Editing a helical minibinder against a fungal F-box protein

Target, an F-box domain-containing protein from Pleosporineae: MATKTPRRSAWRKPLCPSLPAEVWINIFRYHTDLAHLWNVVRRVSPTLRACVERAFAEHFLRDVHIDFQLEKYNLGGRSKRPEVSTRYARRGKGDDKGIAWYRDERPEPSTGKGNGVKGQEHYQKVTHRWEENVKNWKAEMPNYTISIGDLVNDTELPGLSIDVAQREITFDWKEALQLFFCEQDRLRLLKDKFQADTAKKIQANNARLKKGEKLMPSDYPPAWATAEAEMRKEIRRARLKEHYKDDEQMVWAIDSLKHFEQYGAASGHARELKLNPDLPGAGLGEKWFGSVNLVQELYLDEWSCMHRIDTKVEHIRNGT

Starting binder, 64 residues: MLSSSERRRRRRREKEKEFFKDQQERWVRFVSAIAERNGNSGLSDDFIERLKKKFERKLDEFLD

Modelled complex:
Amino acid sequence: MATKTPRRSAWRKPLCPSLPAEVWINIFRYHTDLAHLWNVVRRVSPTLRACVERAFAEHFLRDVHIDFQLEKYNLGGRSKRPEVSTRYARRGKGDDKGIAWYRDERPEPSTGKGNGVKGQEHYQKVTHRWEENVKNWKAEMPNYTISIGDLVNDTELPGLSIDVAQREITFDWKEALQLFFCEQDRLRLLKDKFQADTAKKIQANNARLKKGEKLMPSDYPPAWATAEAEMRKEIRRARLKEHYKDDEQMVWAIDSLKHFEQYGAASGHARELKLNPDLPGAGLGEKWFGSVNLVQELYLDEWSCMHRIDTKVEHIRNGT
Amino acid sequence: MLSSSERRRRRRREKEKEFFKDQQERWVRFVSAIAERNGNSGLSDDFIERLKKKFERKLDEFLD
């Protein structure tokens, strides 16, 4: 006579229902907070991880846009930044399940006479710049934006490569989503902290007013838009310091960005400039000039990248 | 005669140029302060012009 081992049913109960994978995936299709889906739900269990990743693979990757904003120089009379917009083409199978292909959606120019010839020449010049940009990717200015719903960032596309003949890029989409959504979660945490700190500051200011104290403008919390821009700078600079952590000159240059901002931002009085430890030999000569040029380039790259993201967010918000 | 969209585009470009001019001047002051603290008596006109041209090139990259 076979006996069953009793289950320890009274002391453990699942907190979420056991559902078929197809049901979970259908629920996830209507989930509007994709960052929560990727960062939280995906980590609940191996089953939910598989369902979330399958929902992204089958549905959400199609809504990911990777738009390249390439350098303008030497394009004849055109003043507009050349762009290559890519859209989901396919993903790999088997061992390549983590690879996605995104294809250039620009219409090919006509092959006829007149404007067709000039259009084809411009098209090929832009394609060449696209290829160079992908092959010479830089963390500080990748020259693209990634749009997922109303979220926009320019995080790395791990394993990024280009097939010019097919007009496609490829990358590890799971790792790319991990980098993208990790920064969205970090931004959310900074926003939560700002809201908590603002509430505390308001409470403290109210107590001071009850005591008959006067508040100065510096006692008020900063505007939301200003605070968000500073949070985004913090996240970007942390990303770059990690990428360049073994490059002493680059780390120094990244840290110097905050000194520039502090130097020019005070009430119109010059502040004593405090530098991080001086670079070896940084007082004079070519190394000093190289280090200063690096800071300027990083500052301008940061401004450029944030401007591109803001512009894309504005276009999405306005329905363009 | 300028259309309303052309007037809006022109105002945006003018605001962006003012922003870049301010940043150029702040940057020149910042670099000058670093040079002074490191014992450099001043910046050459060629060096200052290179700094300003980098800002101008970035502005040209982002204006349509």
């Amino acid at each position: 006579m076979a006996t069953k081992t009793p289950r320890r049913s009274a002391w453990r109960k699942p907190l979420c229902p056991s559902l078929p994978a197809e049901v979970w995936i259908n629920i996830f299709r209507y989930h509007t907070d994709l960052a929560h889906l990727w960062n939280v739900v995906r980590r609940v269990s191996p089953t939910l991880r598989a369902c979330v990743e399958r929902a992204f693979a089958e549905h959400f990757l199609r809504d990911v846009h990777i738009d390249f904003q390439l350098e303008k120089y030497n394009l004849g009379g055109r003043s507009k930044r050349p762009e290559v917009s890519t859209r989901y083409a396919r993903r790999g199978k088997g061992d390549d399940k983590g690879i996605a292909w995104y294809r250039d959606e620009r219409p090919e120019p006509s092959t006829g006479k007149g404007n067709g010839v000039k259009g084809q020449e411009h098209y090929q010049k832009v394609t060449h710049r696209w290829e160079e940009n992908v092959k010479n990717w830089k963390a500080e200015m990748p020259n693209y934006t990634i749009s997922i719903g109303d979220l926009v960032n320019d995080t790395e596309l791990p394993g990024l490569s280009i097939d010019v003949a097919q007009r496609e890029i490829t990358f590890d989409w799971k790792e790319a989503l991990q980098l993208f959504f990790c920064e969205q979660d970090r931004l959310r945490l900074l926003k939560d902290k700002f809201q908590a700190d603002t509430a505390k500051k308001i409470q403290a200011n109210n107590a001071r007013l009850k005591k008959g104290e006067k508040l100065m403008p510096s006692d008020y919390p900063p505007a939301w838009a200003t605070a968000e821009a500073e949070m985004r700078k913090e996240i970007r600079r942390a990303r770059l310091k990690e990428h360049y952590k073994d490059d002493e000159q680059m780390v120094w240059a990244i840290d110097s960005l905050k000194h520039f901002e502090q130097y020019g931002a005070a009430s119109g009085h010059a502040r004593e400039l405090k530098l991080n430890p001086d670079l070896p030999g940084a007082g004079l000569g070519e190394k000093w000039f190289g280090s200063v040029n690096l800071v300027q380039e990083l500052y301008l790259d940061e401004w450029s990248c944030m401007h591109r993201i803001d512009t894309k967010v504005e276009h999405i918000r306005n329905g363009t | 005669m300028l259309s309303s969209s052309e007037r809006r585009r022109r105002r945006r470009r003018e605001k962006e140029k003012e922003f870049f001019k301010d940043q150029q001047e702040r940057w020149v002051r910042f670099v000058s302060a670093i040079a002074e603290r490191n014992g450099n008596s001043g910046l050459s006109d060629d060096f200052i012009e290179r700094l300003k041209k980098k800002f101008e090139r970035k502005l040209d990259e982002f204006l349509d």

The site is a mostly helical surface of the target. It offers aromatic and aliphatic side chains (Phe260, Trp288, Phe289, Val292, Tyr299, Leu300, Trp303), acidic groups (Glu286, Glu297, Asp301), and loops bearing Lys72 and Tyr263. All structures and binding effects here are computed, not measured, and may be mistaken. The starting binder, the first incumbent, cannot be placed reliably on the target.

Round 1. With glutamine in place of Arg13, in the binder's first helix, predicted binding surpasses the incumbent's. The binder now takes a definite position, yet Gln13 makes no consistent contact with the target. Removing a charge from an arginine-rich stretch may help indirectly, but the contacts offer no explanation. The edit is kept.

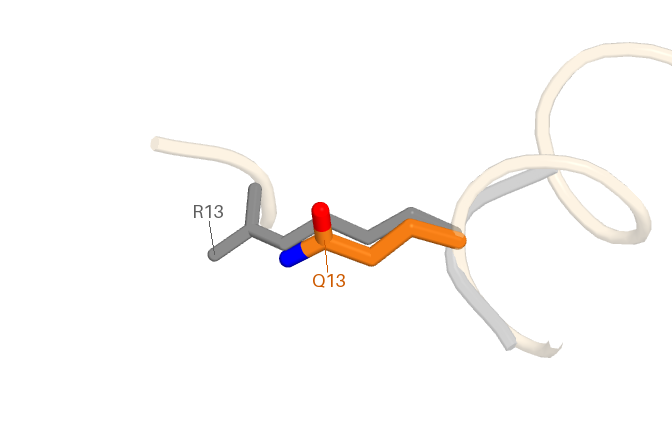
Glutamine in place of Arg13, with the old binder overlaid on the new pose and no target residue near enough to draw; in close-ups the old side chain is gray, the new one orange and the target blue. Dashes in these pictures mark polar contacts in a single prediction; only those that persist from model to model count as bonds in the text.

Round 2. The variant with tryptophan in place of Phe55 and glutamine in place of Glu61, both in the second helix, should bind more tightly than the incumbent. Trp55 lays a larger ring against the same target residues, Gln296, Tyr299 and Leu300. Gln61 retains a backbone hydrogen bond to the target's Arg81, adds contact with Glu71 and Lys72, and hydrogen-bonds to the Lys72 backbone. A neutral amide plausibly sits better beside Glu71 than an acid does, though the credit cannot be divided. Both edits are kept.

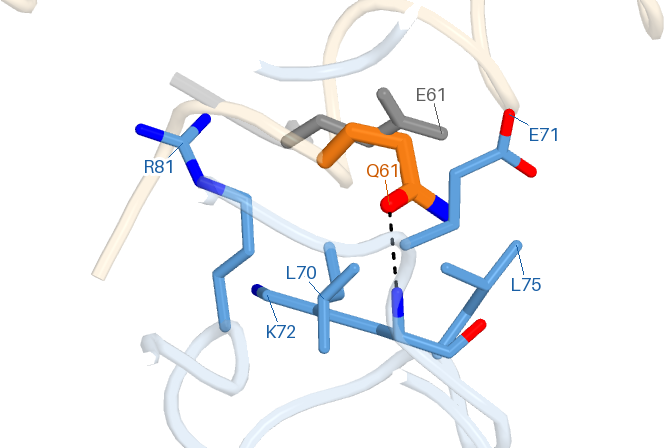
Glutamine in place of Glu61, with target residues Glu71, Lys72, Leu75 and Arg81.

Round 3. Isoleucine in place of Trp55 with histidine in place of Arg57 is expected to lower affinity sharply. The binder no longer has a reliable placement. Arg57 has no persistent target contact in the incumbent, so the likelier cause is losing the broad ring over the target's Gln296, Tyr299 and Leu300, although neither edit is tested alone. Both are dropped.

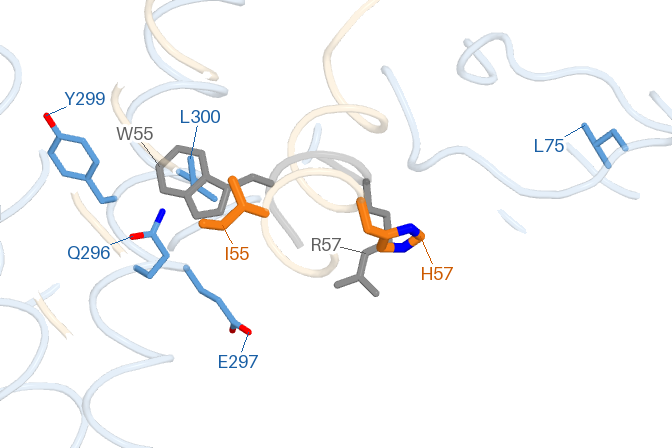
Isoleucine in place of Trp55 and histidine in place of Arg57, with target residues Leu75, Gln296, Tyr299 and Leu300.

Round 4. Arginine in place of Lys54 produces essentially unaltered predicted binding. The salt bridge to the target's Glu297 survives, while the lysine's hydrogen bond to Asn293 and contact with Gln296 disappear. The binder's Lys58 gains its own bridge to Glu297, perhaps compensating. The incumbent stays.

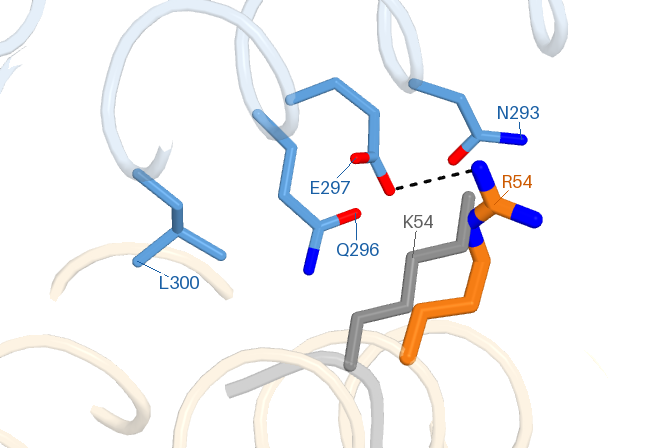
Arginine in place of Lys54, with target residues Asn293, Gln296 and Glu297.

Round 5. With tyrosine in place of Trp27 and phenylalanine in place of Ala33, modelled binding trails the incumbent's by a wide margin, and the pose becomes uncertain. In the incumbent's first helix, Trp27 spans the target's Phe260, Val292, Val295 and Gln296, and Ala33 lies against Tyr263. Tyrosine may underfill the former space, phenylalanine may crowd the latter, or both. Neither is kept.

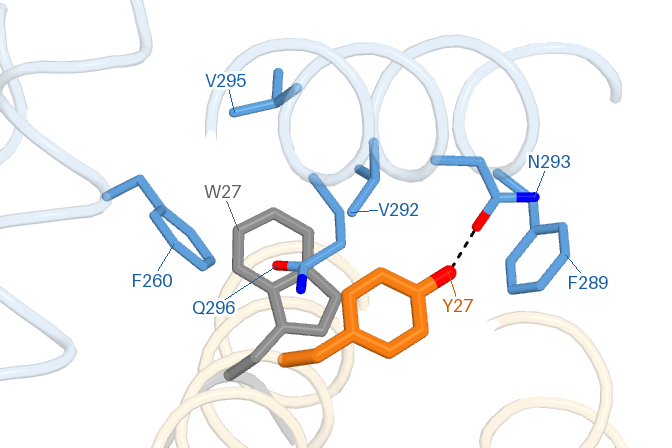
Tyrosine in place of Trp27, with target residues Phe260, Val292, Val295 and Gln296.

Round 6. The variant with alanine in place of Arg37 and isoleucine in place of Phe62 should bind far more tightly than the incumbent. Arg37 only grazes the target's Pro277, and alanine has no lasting contact. Phe62 reaches across the target's Arg81, Trp303, Ser304, His307 and Arg308, whereas Ile62 settles on Leu300, Trp303 and Ser304.

Elsewhere, the binder's Glu16 meets Trp303, Arg26 rests on Tyr263 and Arg50 forms a salt bridge with Glu286. Arg26 loses its hydrogen bond to the Glu261 backbone, and Lys54 its bond to Asn293 and contact with Gln296. A compact hydrophobic side chain may let the helices reseat, but the two edits are not separated. Both are kept.

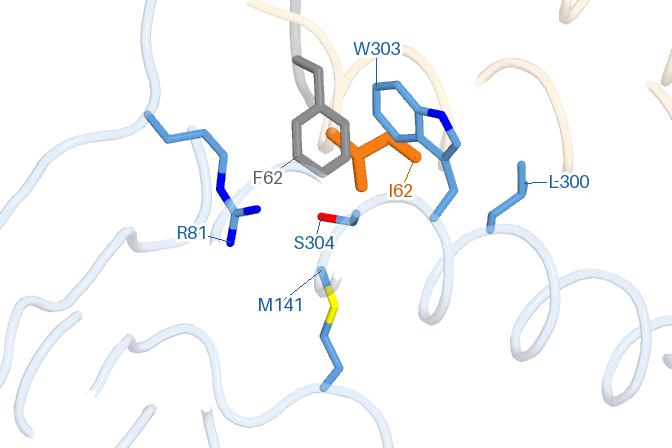
Isoleucine in place of Phe62, with the old binder overlaid on the new pose and target residues Arg81, Leu300, Trp303 and Ser304.

Round 7. Glutamine in place of Arg50 is expected to leave affinity intact. This second-helix position loses its salt bridge with the target's Glu286 but still leans on Phe289. The bridge therefore seems to add little, as is common for ion pairs open to water. The incumbent stays.

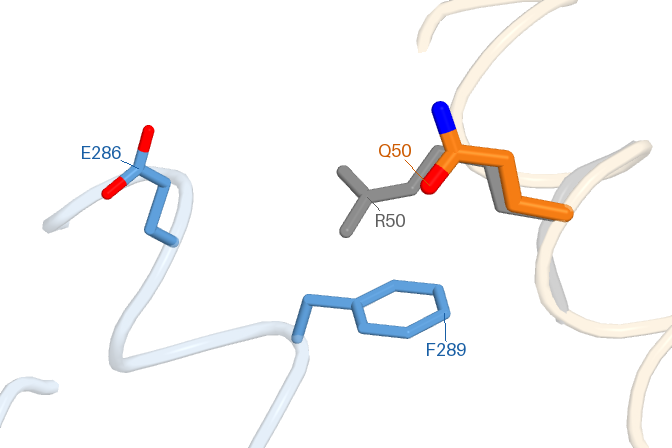
Glutamine in place of Arg50, with target residues Glu286 and Phe289.

Round 8. Lysine in place of Phe30 produces weaker predicted binding. The first-helix ring nestles among the target's His259, Phe260, Tyr263 and Leu273. Lysine reaches all but Phe260, and the binder's Arg26 also loses its contact and backbone hydrogen bond with that residue. A flexible, charged chain is probably a poor substitute in this aromatic cluster. The edit is dropped.

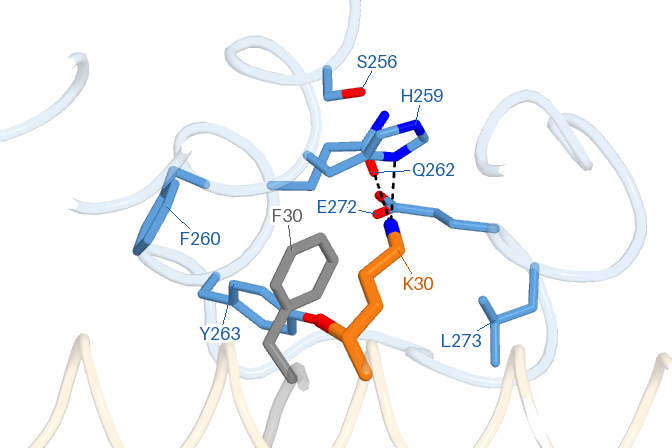
Lysine in place of Phe30, with target residues His259, Phe260, Tyr263 and Leu273.

Round 9. With tyrosine in place of Lys54 and asparagine in place of Lys58, computed binding falls far behind the incumbent's, and no dependable pose remains. In the incumbent, Lys54 lies along the target's Phe289 and Asn293, while Lys58 rests on Leu300 and forms salt bridges with Glu297 and Asp301. Removing positive charge beside this acidic patch is a plausible cause, as is the bulk of tyrosine. Both edits are dropped.

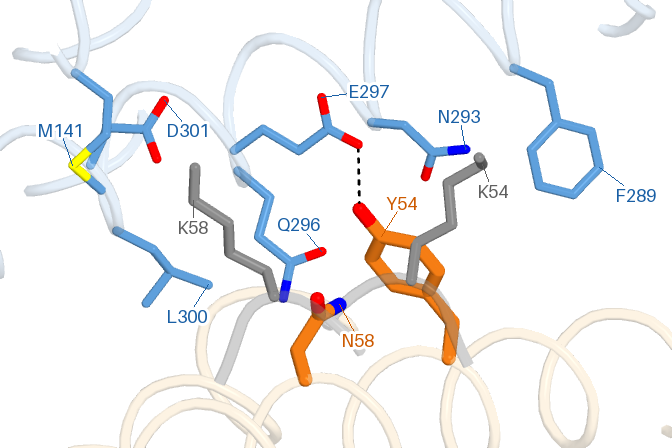
Tyrosine in place of Lys54 and asparagine in place of Lys58, with target residues Phe289, Asn293, Glu297 and Asp301.

Round 10. The variant with methionine in place of Ile34 should bind about as well as the incumbent. Either side chain reaches from the first helix to the target's Leu275 and Trp288, suggesting that hydrophobic character matters more here than exact shape. The incumbent stays.

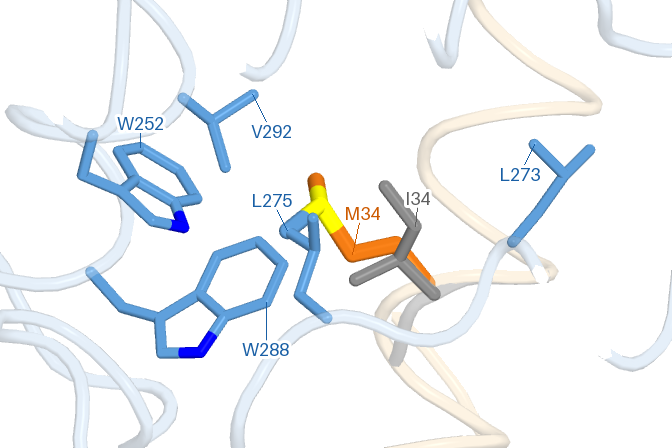
Methionine in place of Ile34, with target residues Leu275 and Trp288.

Round 11. Isoleucine in place of Phe47 with arginine in place of Gln61 is expected to leave affinity about level. Binder position 47 trades the target's Trp288 and Phe289 for Leu284. Arg61 keeps Glu71 and gains Tyr73, but gives up Lys72 and Leu75. The binder's Lys58 and Ile62 gain contacts while Arg26, Ile34 and Leu51 lose some, so the changes may offset one another. Neither edit is kept.

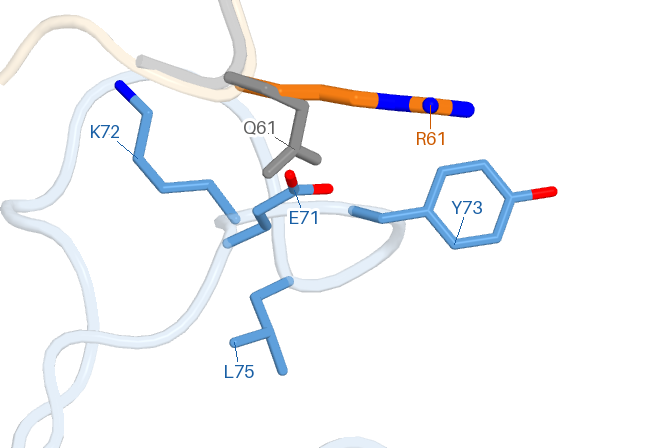
Arginine in place of Gln61, with target residues Glu71, Lys72, Tyr73 and Leu75.

Round 12. Glutamate in place of Gln23 with arginine in place of Lys54 produces much the same predicted binding. Like the amide it replaces, the Glu23 carboxylate can accept a hydrogen bond, and the link to the target's Tyr299 holds. Arg54 covers Phe289 and Asn293 as lysine does. The incumbent stays.

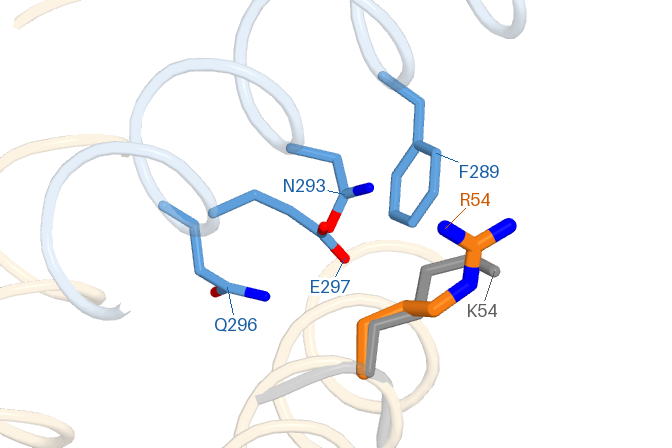
Arginine in place of Lys54, with target residues Phe289, Asn293, Gln296 and Glu297.

Round 13. With lysine in place of Arg9, modelled binding resembles the incumbent's. Early in the first helix, arginine just brushes the target's Lys80, and lysine leaves a positive charge near it. The swap preserves charge at the fringe of the interface, which probably explains the small effect. It is not kept.

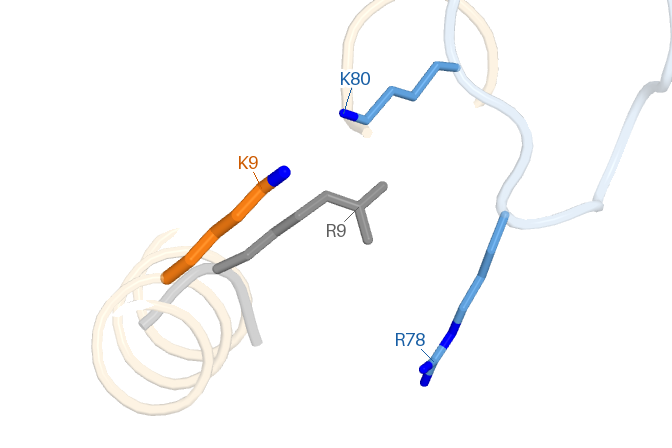
Lysine in place of Arg9, with target residues Arg78 and Lys80.

Round 14. The variant with arginine in place of Glu16 and isoleucine in place of Leu51 should bind much less tightly than the incumbent. Binder position 16 shifts from the target's Trp303 to His307. Leu51 fits among Phe289, Val292, Asn293 and Gln296, but Ile51 only skims Gln296. The binder's Arg26 and Arg29 leave Tyr263 and Arg50 leaves Glu286, despite new contacts for Asn38 and Lys54. Isoleucine branches closer to the backbone and may fit this central spot badly, though the charge reversal could also contribute. Both edits are dropped.

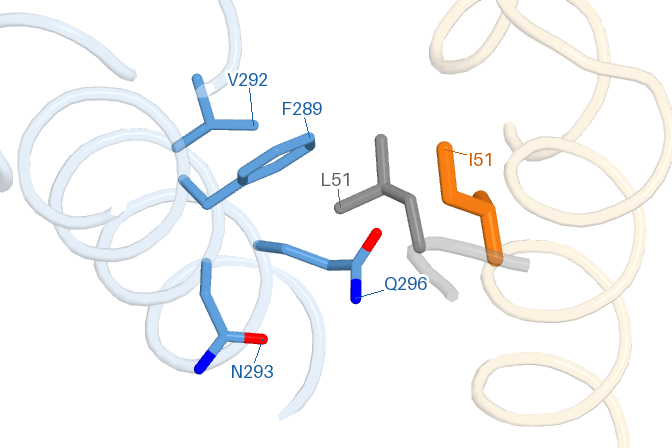
Isoleucine in place of Leu51, with target residues Phe289, Val292, Asn293 and Gln296.

Round 15. Lysine in place of Arg26 with arginine in place of Lys54 is expected to preserve affinity. Lys26 still lies against the target's Phe260 and Tyr263 and bonds to the Phe260 backbone, while its other backbone partner changes from Tyr263 to Glu261. Either long hydrogen-bond donor seems to serve. Arg54 again touches Phe289 and Asn293. The incumbent stays.

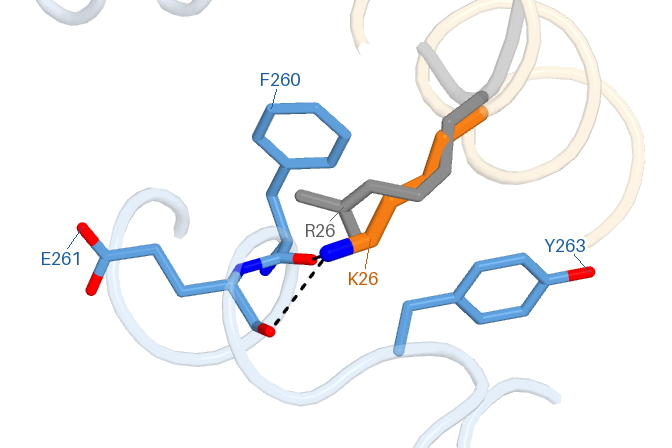
Lysine in place of Arg26, with target residues Phe260, Glu261 and Tyr263.

Round 16. Valine in place of Ile34 with arginine in place of Lys54 produces no clear change in predicted binding. Val34 keeps the target's Leu275 and Trp288 and adds Leu273, while Arg54 retains Phe289 but not Asn293. As with methionine, position 34 appears to accept hydrophobic side chains of differing size. Neither edit is kept.

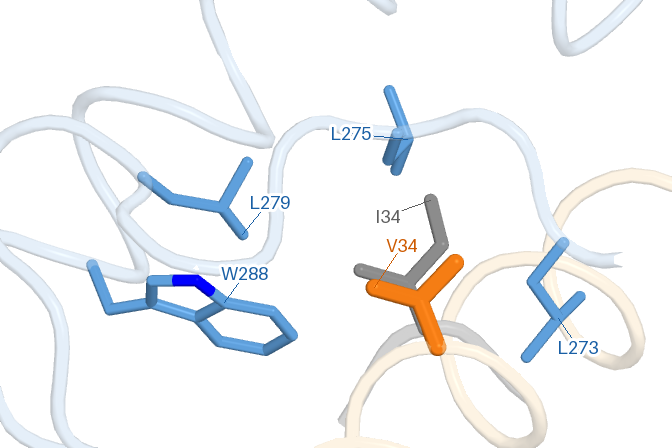
Valine in place of Ile34, with target residues Leu273, Leu275 and Trp288.

The best design overall is that of round 6, carrying Gln13, Ala37, Trp55, Gln61 and Ile62. It has a confidently modelled interface and is predicted to bind far better than the start.

Final binder: MLSSSERRRRRRQEKEKEFFKDQQERWVRFVSAIAEANGNSGLSDDFIERLKKKWERKLDQILD

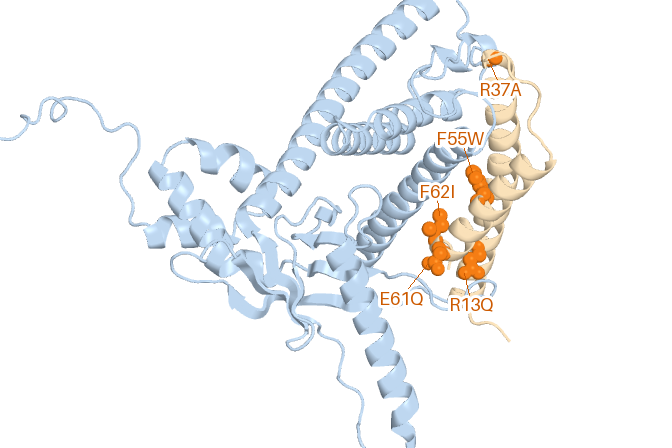
The final complex, with the target pale blue, the binder pale orange and side chains that differ from the start as orange spheres.

For this target, the predictions favor a hydrophobic face built from both binder helices. Trp27 and Phe30 cover the target's Phe260 region, Leu51 fits between Phe289 and Gln296, Trp55 lies over Tyr299 and Leu300, and Ile62 meets Leu300 and Trp303. Around this core they favor a positive charge at binder position 58, facing the target's Glu297 and Asp301, and lysine or arginine at 26 and 54. Position 23 takes glutamine or glutamate, 34 takes isoleucine, methionine or valine, and the salt bridge at 50 appears dispensable.

The predictions disfavor lysine at binder position 30. They also caution against shrinking either tryptophan, exchanging Leu51 for isoleucine, or removing the charges at 54 and 58, though each of these is seen only within a pair of edits.